# Side-chain swaps in an antibody against an EthD family reductase

The target was an EthD family reductase from unclassified Halobacteriales, possibly a single domain of it.

Target sequence: MIKAVFHLDRKEGTDQSEFERYWQEDHAPIASEGVPGLLKYTISFPADVESAPFDGMAQLYFEDEAAAEEGLASEAMEEAVADVPNFADPDSVVDVVVEEHVQVDRT

Starting antibody Fv, numbered sequentially along each chain: VH: QVQLVQSGAEVKKPGASVKVSCKASGYTFTTYNISWVRQAPGQGLEWMGWINPKSGRTNYAQKLQGRVTMTTDTSTSTAYMELRSLRSDDTAVYYCARFHQFKATGLDLWGRGTLVTVSS VL: DIQMTQSPSSVSASVGDRVTITCRASQGIGHFLAWYQQKPGKAPKLLIYAIDYLKSGVPSRFSGSGSGTDFTLTISSLQPEDFATYYCQQYRRGSQTFGGGTKVEIK

Modelled complex:
């Protein structure tokens, strides 16, 4: 399982609750509805934002590297990136593509 | 120390090809795409295309389709732009610049430029 | 490719003047709009990205605005070091086309 992992900071002057609301309600649908090959999309917020190194994190799941490359290069992904300045600082974005190795799953 | 270092000036005849290099240092080469921009004497900036060094994906300006090839060598952190079938109006300064695909921060670092002169 | 029409082509102005430069895209470009400053013999330098975000170190007298297809760079009080050529650029949909440039000259 391949994941694209993003973390970013809220737009200056925006409180954390509005940042979280906008991401989940207005921003996330762009990718969740349009990115090809996307298997799972999670958004995580720090339990203690004041001590965290970022304000929010996204994980986009793909079957393999080829699917991730196609999905991340898609028009829907470009639209998602274009929306980021509405709720987050574009310069704060950190991205990495990782290979997930599950050690345990008791869900 | 974060920089893009370009190859030196070149003089070419019409019909020849030119290959300009752009070596990145001070950052992880594969985290940014490389864009190529040229500027003819006394003229504005003209976007030529860009390349993603991780995937090799390119996007070329419509005007230059078929004449330009962009490549990278990740082992040397170097991008290349080759322009074929040169004409006198290809005389320009050729810049490389980087941009991050996901930050939407534009061309935040530029090389100093490479003068290419095409003359008989 | 998306065409960018920039106006005016030149401006004569004095130190302390307010300078406004406009840029129009041939189709909507979202937040993918940047402004660059170029001095003679030098590479361009990023001033503003994502319409209105100032690059670190850029003086607050520079501001960007606009939406859709119409965008503006404003210099609120022109300084001696601001005499240069300014370019807009769109970078939506993978292309990165530039406006024709605006030369700001001392009156």
């Amino acid at each position: 399982m391949i994941k694209a992992v993003f973390h970013l900071d809220r737009k200056e002057g925006t409180d954390q609750s509005e940042f979280e609301r906008y991401w989940q309600e207005d921003h996330a649908p762009i990718a969740s509805e349009g990115v090809p090959g996307l298997l799972k999309y999670t958004i995580s917020f720090p339990a203690d934002v004041e001590s965290a190194p970022f304000d929010g994190m996204a994980q986009l799941y793909f079957e393999d590297e080829a699917a991730a490359e196609e999905g991340l290069a898609s028009e829907a992904m470009e639209e998602a990136v274009a929306d980021v300045p509405n709720f987050a600082d574009p310069d704060s974005v950190v991205d990495v593509v990782v290979e997930e190795h599950v050690q345990v799953d008791r869900t | 120390q974060v920089q893009l270092v370009q190859s030196g000036a070149e003089v070419k005849k019409p019909g020849a090809s030119v290959k300009v290099s752009c070596k990145a240092s001070g950052y992880t080469f594969t985290t940014y795409n490389i864009s190529w921009v040229r500027q003819a004497p006394g003229q504005g900036l003209e976007w030529m295309g860009w390349i993603n060094p991780k995937s090799g994906r390119t996007n070329y300006a419509q005007k230059l389709q078929g004449r330009v090839t962009m490549t990278t060598d990740t082992s040397t952190s170097t991008a290349y732009m080759e322009l074929r079938s040169l004409r006198s109006d290809d005389t320009a300064v050729y810049y490389c610049a980087r941009f991050h695909q996901f930050k939407a921060t534009g061309l935040d670092l530029w090389g100093r430029g490479t003068l290419v002169t095409v003359s008989s | 490719d998306i065409q960018m029409t920039q106006s005016p082509s030149s401006v004569s102005a004095s130190v302390g003047d307010r300078v406004t430069i406009t840029c129009r895209a041939s189709q909507g470009i979202g937040h993918f709009l940047a402004w660059y400053q170029q001095k003679p013999g030098k590479a361009p330098k990023l001033l503003i990205y994502a319409i209105d975000y100032l690059k670190s170190g850029v003086p607050s007298r520079f501001s960007g605005s606009g939406s859709g297809t119409d965008f503006t760079l404003t210099i609120s009080s022109l300084q001696p070091e601001d005499f240069a050529t300014y370019y807009c650029q769109q970078y939506r949909r993978g292309s990165q086309t530039f406006g024709g440039g605006t030369k700001v000259e001392i009156k």

Nothing was measured in a lab, so every structure and outcome here is a computational prediction.

## Light-chain Y91->F/R92->F

The first variant put two phenylalanines into CDR-L3. Light-chain Y91 had no lasting contact with the target, while R92 only grazed target E78, E79 and A82.

The prediction was that Y91->F/R92->F weakened binding greatly, so the starting design remained the baseline, the best design so far. The variant could not be placed on the target with confidence. Losing a positive charge near two glutamates may have hurt, as may losing the tyrosine hydroxyl, but the two swaps could not be separated.

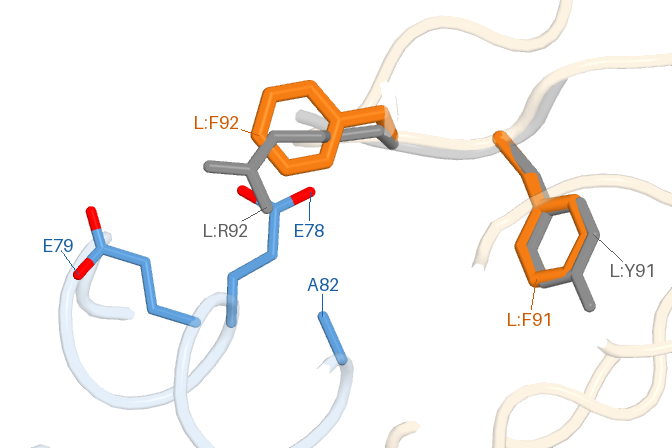
Light-chain Y91->F/R92->F laid onto the earlier pose near target E78, E79 and A82, with old side chains gray, new ones orange and target residues blue. Throughout, dashed lines are the polar contacts of just the one model drawn; the description keeps to bonds found in a majority of the models.

## Light-chain Y53->L

In CDR-L2, light-chain Y53 lay against target P85, D89 and P90 and hydrogen-bonded to the backbone of P85.

With Y53->L applied, predicted binding went down sharply, and the swap was dropped. No reliable pose emerged. Aromatic rings stack well on prolines, and leucine probably lacked the flat face to do the same.

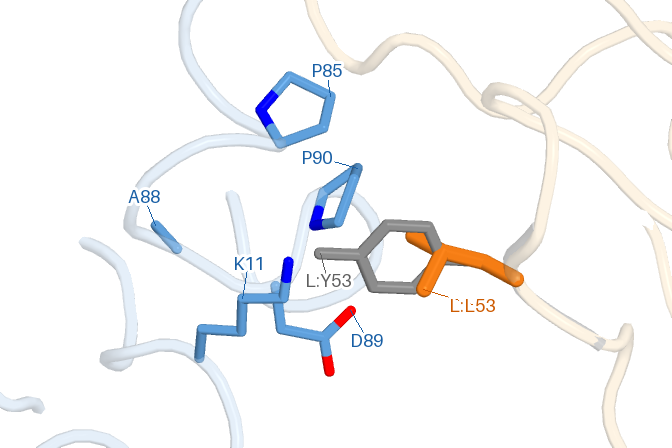
Light-chain Y53->L laid onto the earlier pose, with target K11, P85, A88, D89 and P90.

## Light-chain H31->F

Light-chain H31, in CDR-L1, rested on target P85 and formed a hydrogen bond with target N86.

The model suggested that H31->F hindered recognition of the target, and the baseline stood. The variant's placement was uncertain. Phenylalanine kept a ring but could neither donate nor accept the hydrogen bond, which hinted that this site needed a polar group.

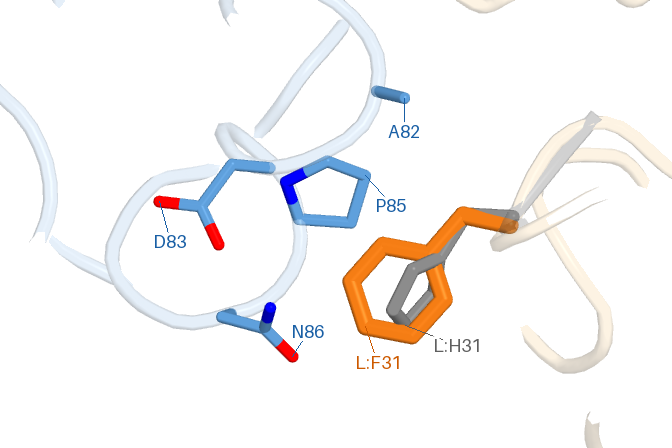
Light-chain H31->F laid onto the earlier pose, with target A82, D83, P85 and N86.

## Light-chain Y53->T

This variant put threonine in place of light-chain Y53, the residue spanning target P85, D89 and P90.

In the presence of Y53->T, modelled binding appeared greatly diminished, and the tyrosine stayed. Again there was no dependable pose. Threonine has a hydroxyl, but its short side chain probably could not reach the target backbone or cover the prolines.

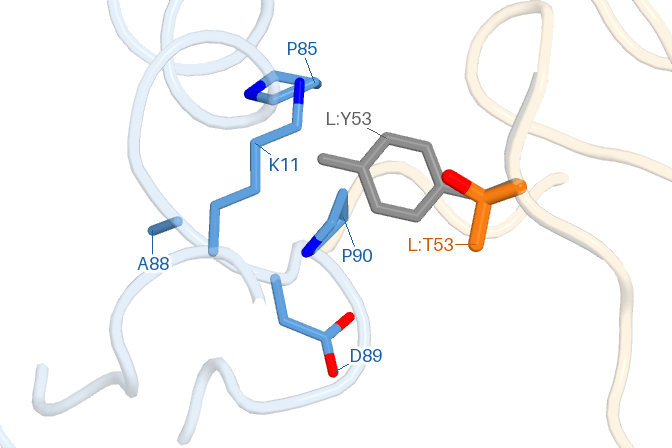
Light-chain Y53->T laid onto the earlier pose, with target K11, P85, A88, D89 and P90.

## Light-chain F32->L

Light-chain F32, in CDR-L1, pressed against E78, V81 and A82 on a target helix.

The F32->L mutant was expected to bind more avidly than the baseline, and it became the new baseline. Leucine touched only target A82. Elsewhere, heavy-chain R57 gained a hydrogen bond to the backbone of target A73, while light-chain Y53 lost its packing and hydrogen bond with target P85. The smaller hydrophobic side chain may have let the antibody settle differently against the helix, even though that position now touched less of it.

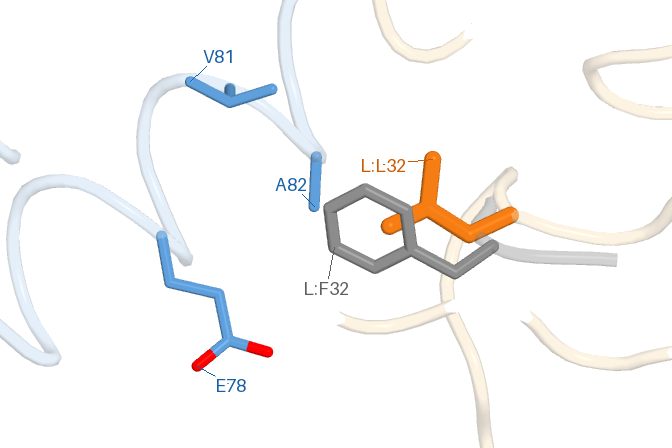
Light-chain F32->L with target E78, V81 and A82.

## Light-chain L32->Q/Y53->R

Two swaps came together here. Light-chain L32 sat against target A82, and light-chain Y53 now lay on target D89 and P90.

On this prediction, L32->Q/Y53->R made binding much weaker, and neither swap was kept. The complex had no trustworthy arrangement. A polar amide beside an alanine could have been unfavorable, and so could removing the ring from a proline. This variant alone could not apportion the loss.

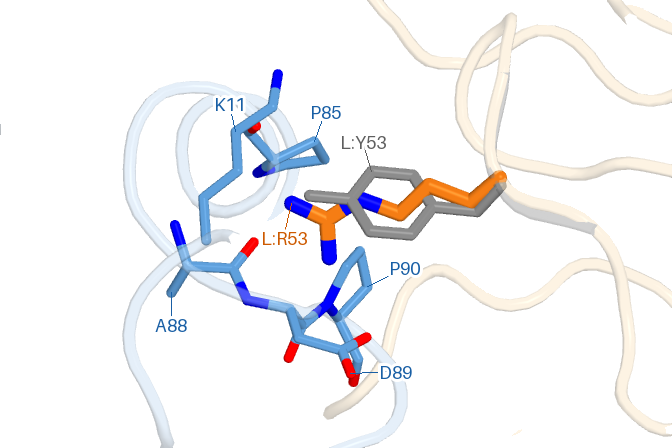
Light-chain Y53->R from the double swap, laid onto the earlier pose, with target K11, P85, A88, D89 and P90.

## Light-chain A50->P

The small side chain of light-chain A50, in CDR-L2, was tucked against target P85.

The computed verdict was that A50->P weakened binding severely, so alanine remained. The model found no convincing pose. Proline restricts the backbone and removes its amide hydrogen, so it may have distorted the loop that also carries Y53.

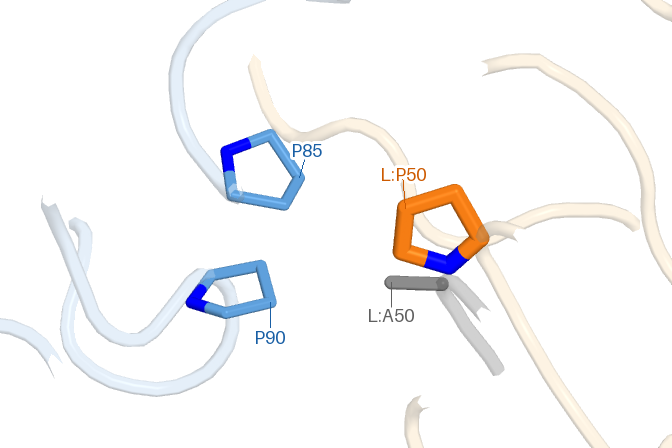
Light-chain A50->P with target P85 and P90.

## Heavy-chain K103->Q

In CDR-H3, heavy-chain K103 lay along target D91 and V93.

When K103->Q was applied, predicted binding fell steeply, and the baseline was unchanged. No pose could be assigned with confidence. Glutamine has a shorter hydrocarbon stretch to lay against valine, and no charge to complement this acidic surface. Either might have mattered, although the lysine had shown no salt bridge.

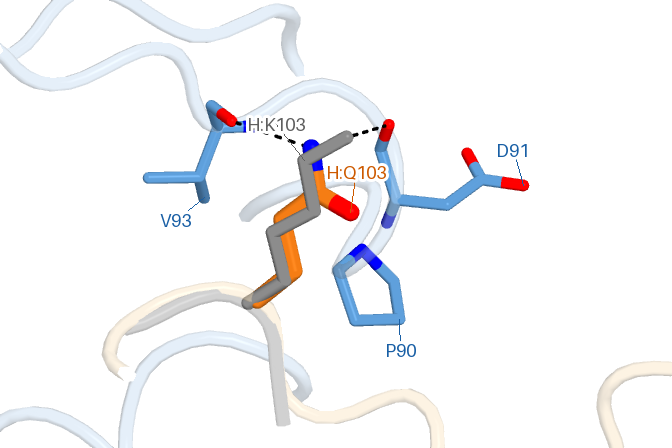
Heavy-chain K103->Q with target P90, D91 and V93.

## Light-chain Y53->R

Arginine was now tested alone in place of light-chain Y53, which contacted target D89 and P90.

The model suggested that Y53->R strongly hindered recognition, and it was discarded. The binding geometry was left unresolved. A nearby aspartate might seem to invite arginine, but charge apparently could not replace the ring. This swap was therefore sufficient for a loss like that of L32->Q/Y53->R, leaving the effect of glutamine unknown.

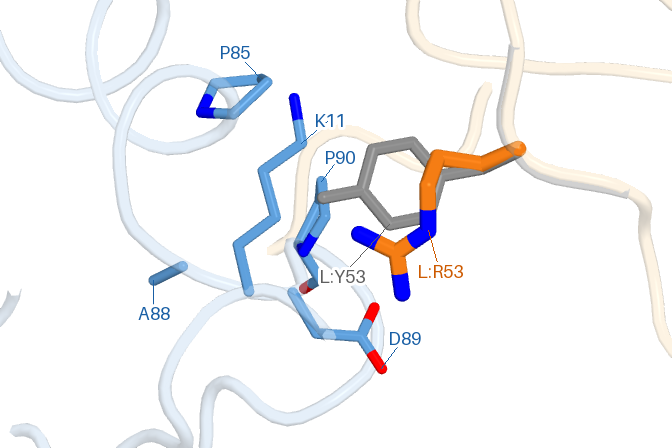
Light-chain Y53->R laid onto the earlier pose, with target K11, P85, A88, D89 and P90.

## Light-chain Y53->K

Lysine was the next replacement for light-chain Y53, at the same patch of target D89 and P90.

With Y53->K present, computed binding appeared much diminished, and tyrosine was retained. This variant also lacked a credible pose. Aliphatic, small polar and positive side chains had all fared badly here, which pointed to a need for the aromatic ring, perhaps together with its hydroxyl.

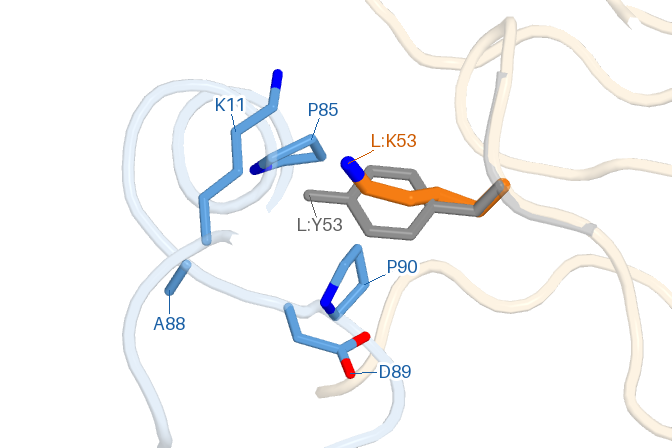
Light-chain Y53->K laid onto the earlier pose, with target K11, P85, A88, D89 and P90.

## Light-chain H31->N/G94->K

Light-chain H31 touched target P85 and N86 and hydrogen-bonded to the latter. Light-chain G94, in CDR-L3, had no persistent target contact.

The H31->N/G94->K mutant was predicted to bind far more avidly than the baseline, and both swaps were carried forward. N31 kept the P85 packing and the N86 hydrogen bond, and added a hydrogen bond to the backbone of target A82. K94 made no stable contact.

Across the interface, heavy-chain S55 gained packing against target E69, R57 formed a salt bridge with that glutamate, and Q101 hydrogen-bonded to the backbone of target L72. The hydrogen bond from heavy-chain R57 to target A73 disappeared, as did the contact of light-chain Y53 with target D89.

Asparagine's compact amide can both donate and accept hydrogen bonds, which plausibly suited this site. Lysine might also have helped by reshaping its loop or adding charge near an acidic target, so neither swap could claim the gain alone.

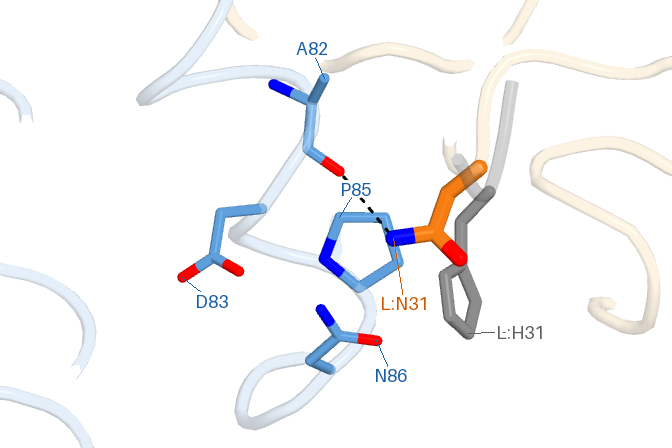
Light-chain H31->N with target A82, D83, P85 and N86.

## Heavy-chain A104->L

Heavy-chain A104, in CDR-H3, only brushed target V81 and P90.

By this prediction, A104->L made binding much weaker, and it was not adopted. Leucine did pack against target V81. However, three heavy-chain contacts vanished: S55 with target E69, R57 with target A73, and the Q101 hydrogen bond to target L72. The extra bulk probably shifted the heavy chain, trading several contacts for one.

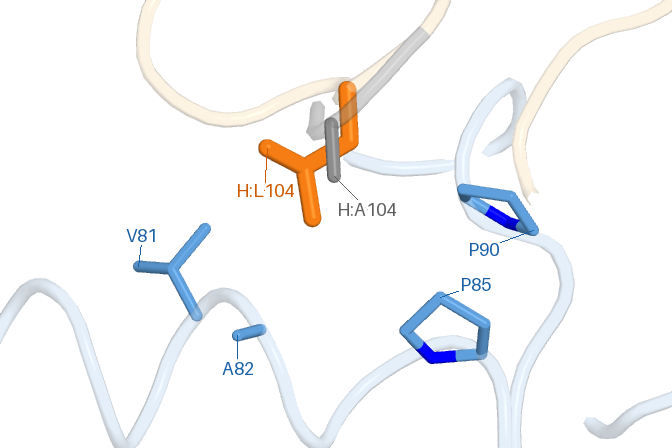
Heavy-chain A104->L with target V81, A82, P85 and P90.

## Light-chain N31->V/R93->N

Light-chain N31 lay on target P85 and hydrogen-bonded to target A82 and N86. Light-chain R93, in CDR-L3, hydrogen-bonded to the backbone of target L72 and A73. It also packed against target E78 and bonded to it through its own backbone.

The expectation from the model was that N31->V/R93->N weakened binding greatly, so the baseline held. V31 kept only the P85 packing, and N93 had no lasting contact. Heavy-chain R57 moved its salt bridge from target E69 to E78 and exchanged packing on target A73 for a backbone hydrogen bond. Heavy-chain K54 replaced S55 against target E69. Both swaps removed hydrogen bonds, so either could have driven the loss.

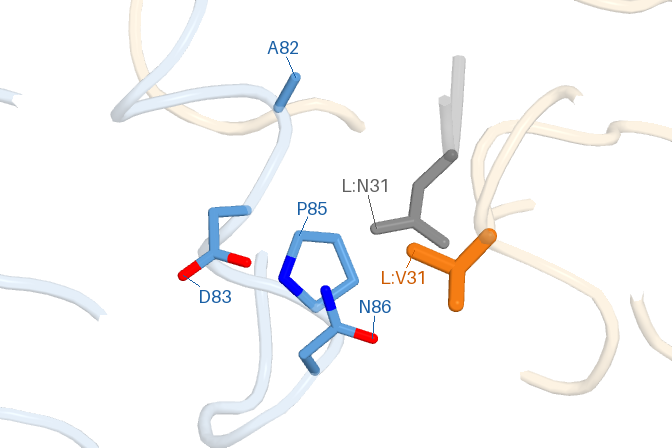
Light-chain N31->V from the double swap, with target A82, D83, P85 and N86.

## Light-chain R93->K

This swap kept the positive charge of light-chain R93, which linked target L72, A73 and E78.

Once R93->K was applied, predicted binding dropped heavily, and arginine stayed. Lysine held no steady contact. Heavy-chain R57 lost its hold on target E69 and A73, and heavy-chain Q101 lost its bond to target L72. New packing by light-chain Y53 on target D89 and R92 on target A82 did not compensate. Arginine's longer reach and several hydrogen-bond donors seemed to matter beyond its charge.

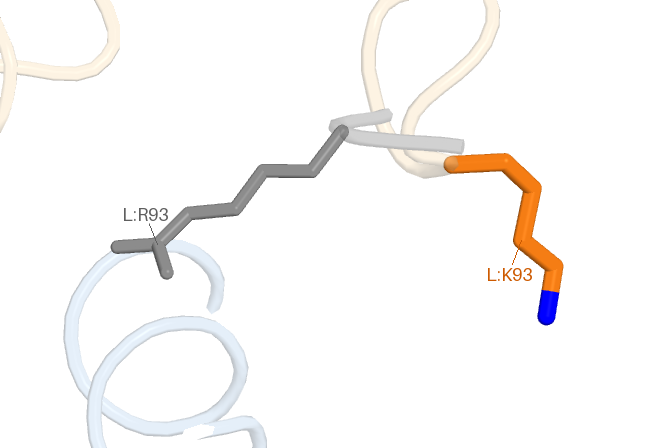
Light-chain R93->K, with the old binder laid onto the new pose and no target residue close enough to draw.

## Heavy-chain L107->F

Heavy-chain L107, in CDR-H3, had no sustained contact with the target.

The model suggested that L107->F enhanced recognition, and this variant became the baseline. Phenylalanine made no sustained contact either, so the contacts did not explain the gain. The ring might have steadied the loop from within the antibody, but that was conjecture.

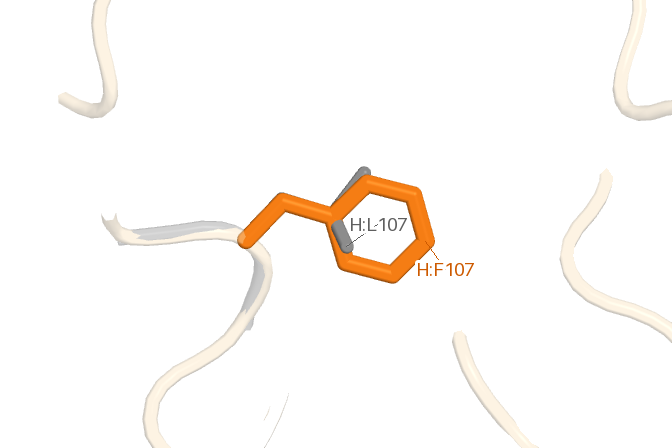
Heavy-chain L107->F, with no target residue close enough to draw.

## Light-chain R93->F

In this baseline, light-chain R93 hydrogen-bonded to the backbone of target L72 and kept its packing and backbone hydrogen bond with target E78.

In the presence of R93->F, modelled binding appeared far weaker, and the swap was rejected. Phenylalanine did not engage the target. Light-chain Y53 and R92 again picked up target D89 and A82, while heavy-chain S55 and R57 lost target E69, and R57 also lost target A73. Every variant lacking R93 had disturbed these heavy-chain contacts, suggesting that its guanidinium group helped position the whole antibody.

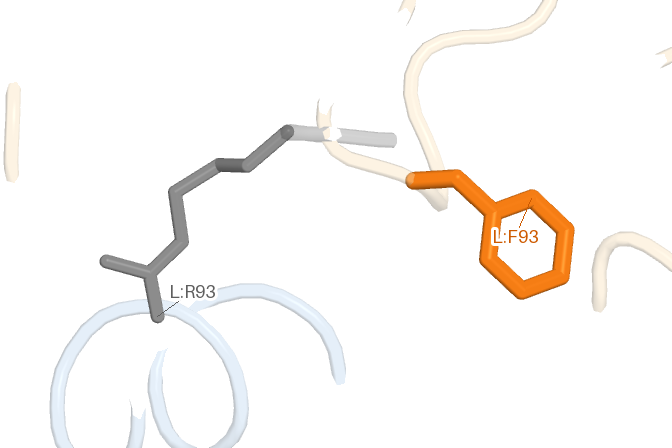
Light-chain R93->F, with the old binder laid onto the new pose and no target residue close enough to draw.

## Light-chain H31->N/F32->L/G94->K with heavy-chain L107->F

The best design overall carried these four swaps. It was predicted to bind far better than the starting antibody, with a confidently modelled interface.

Final sequence: VH: QVQLVQSGAEVKKPGASVKVSCKASGYTFTTYNISWVRQAPGQGLEWMGWINPKSGRTNYAQKLQGRVTMTTDTSTSTAYMELRSLRSDDTAVYYCARFHQFKATGFDLWGRGTLVTVSS VL: DIQMTQSPSSVSASVGDRVTITCRASQGIGNLLAWYQQKPGKAPKLLIYAIDYLKSGVPSRFSGSGSGTDFTLTISSLQPEDFATYYCQQYRRKSQTFGGGTKVEIK

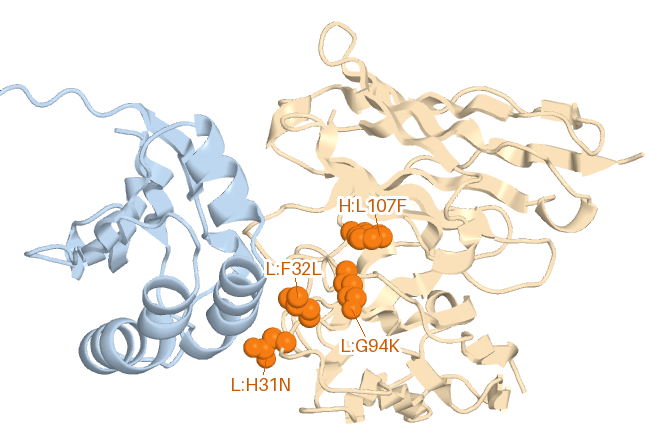
The whole final complex, with the target pale blue, the binder pale orange and side chains that differ from the start as orange spheres.

## What the predictions favored for this target

Around target P85 and P90, the predictions favored tyrosine at light-chain 53 and alanine at light-chain 50. In the final model, Y53 covered both prolines and hydrogen-bonded to the backbone of target P85 and A88. Beside target A82 and N86, they favored leucine over phenylalanine at light-chain 32 and a compact hydrogen-bonding residue at 31, although asparagine's gain was seen only together with light-chain K94.

Positive residues were favored in particular places: arginine at light-chain 93, bridging target L72 and E78, and lysine at heavy-chain 103, against target V93. Light-chain R92 and heavy-chain R57 ended in salt bridges with target E78 and E69, respectively. In CDR-H3, alanine was preferred at heavy-chain 104, and phenylalanine, indirectly, at 107.

Other contacts were never tested by a swap. Heavy-chain F102 packed against target F6, L72, M77 and D95, while heavy-chain H100 and Q101 hydrogen-bonded to target D95 and L72, respectively. Heavy-chain T105 and light-chain Y49 lay on target P90.

The predictions argued against removing the ring at light-chain 53, putting proline at light-chain 50, making light-chain 31 nonpolar, or adding bulk at heavy-chain 104. They also disfavored removing the charge at heavy-chain 103 and replacing light-chain R93, even with lysine.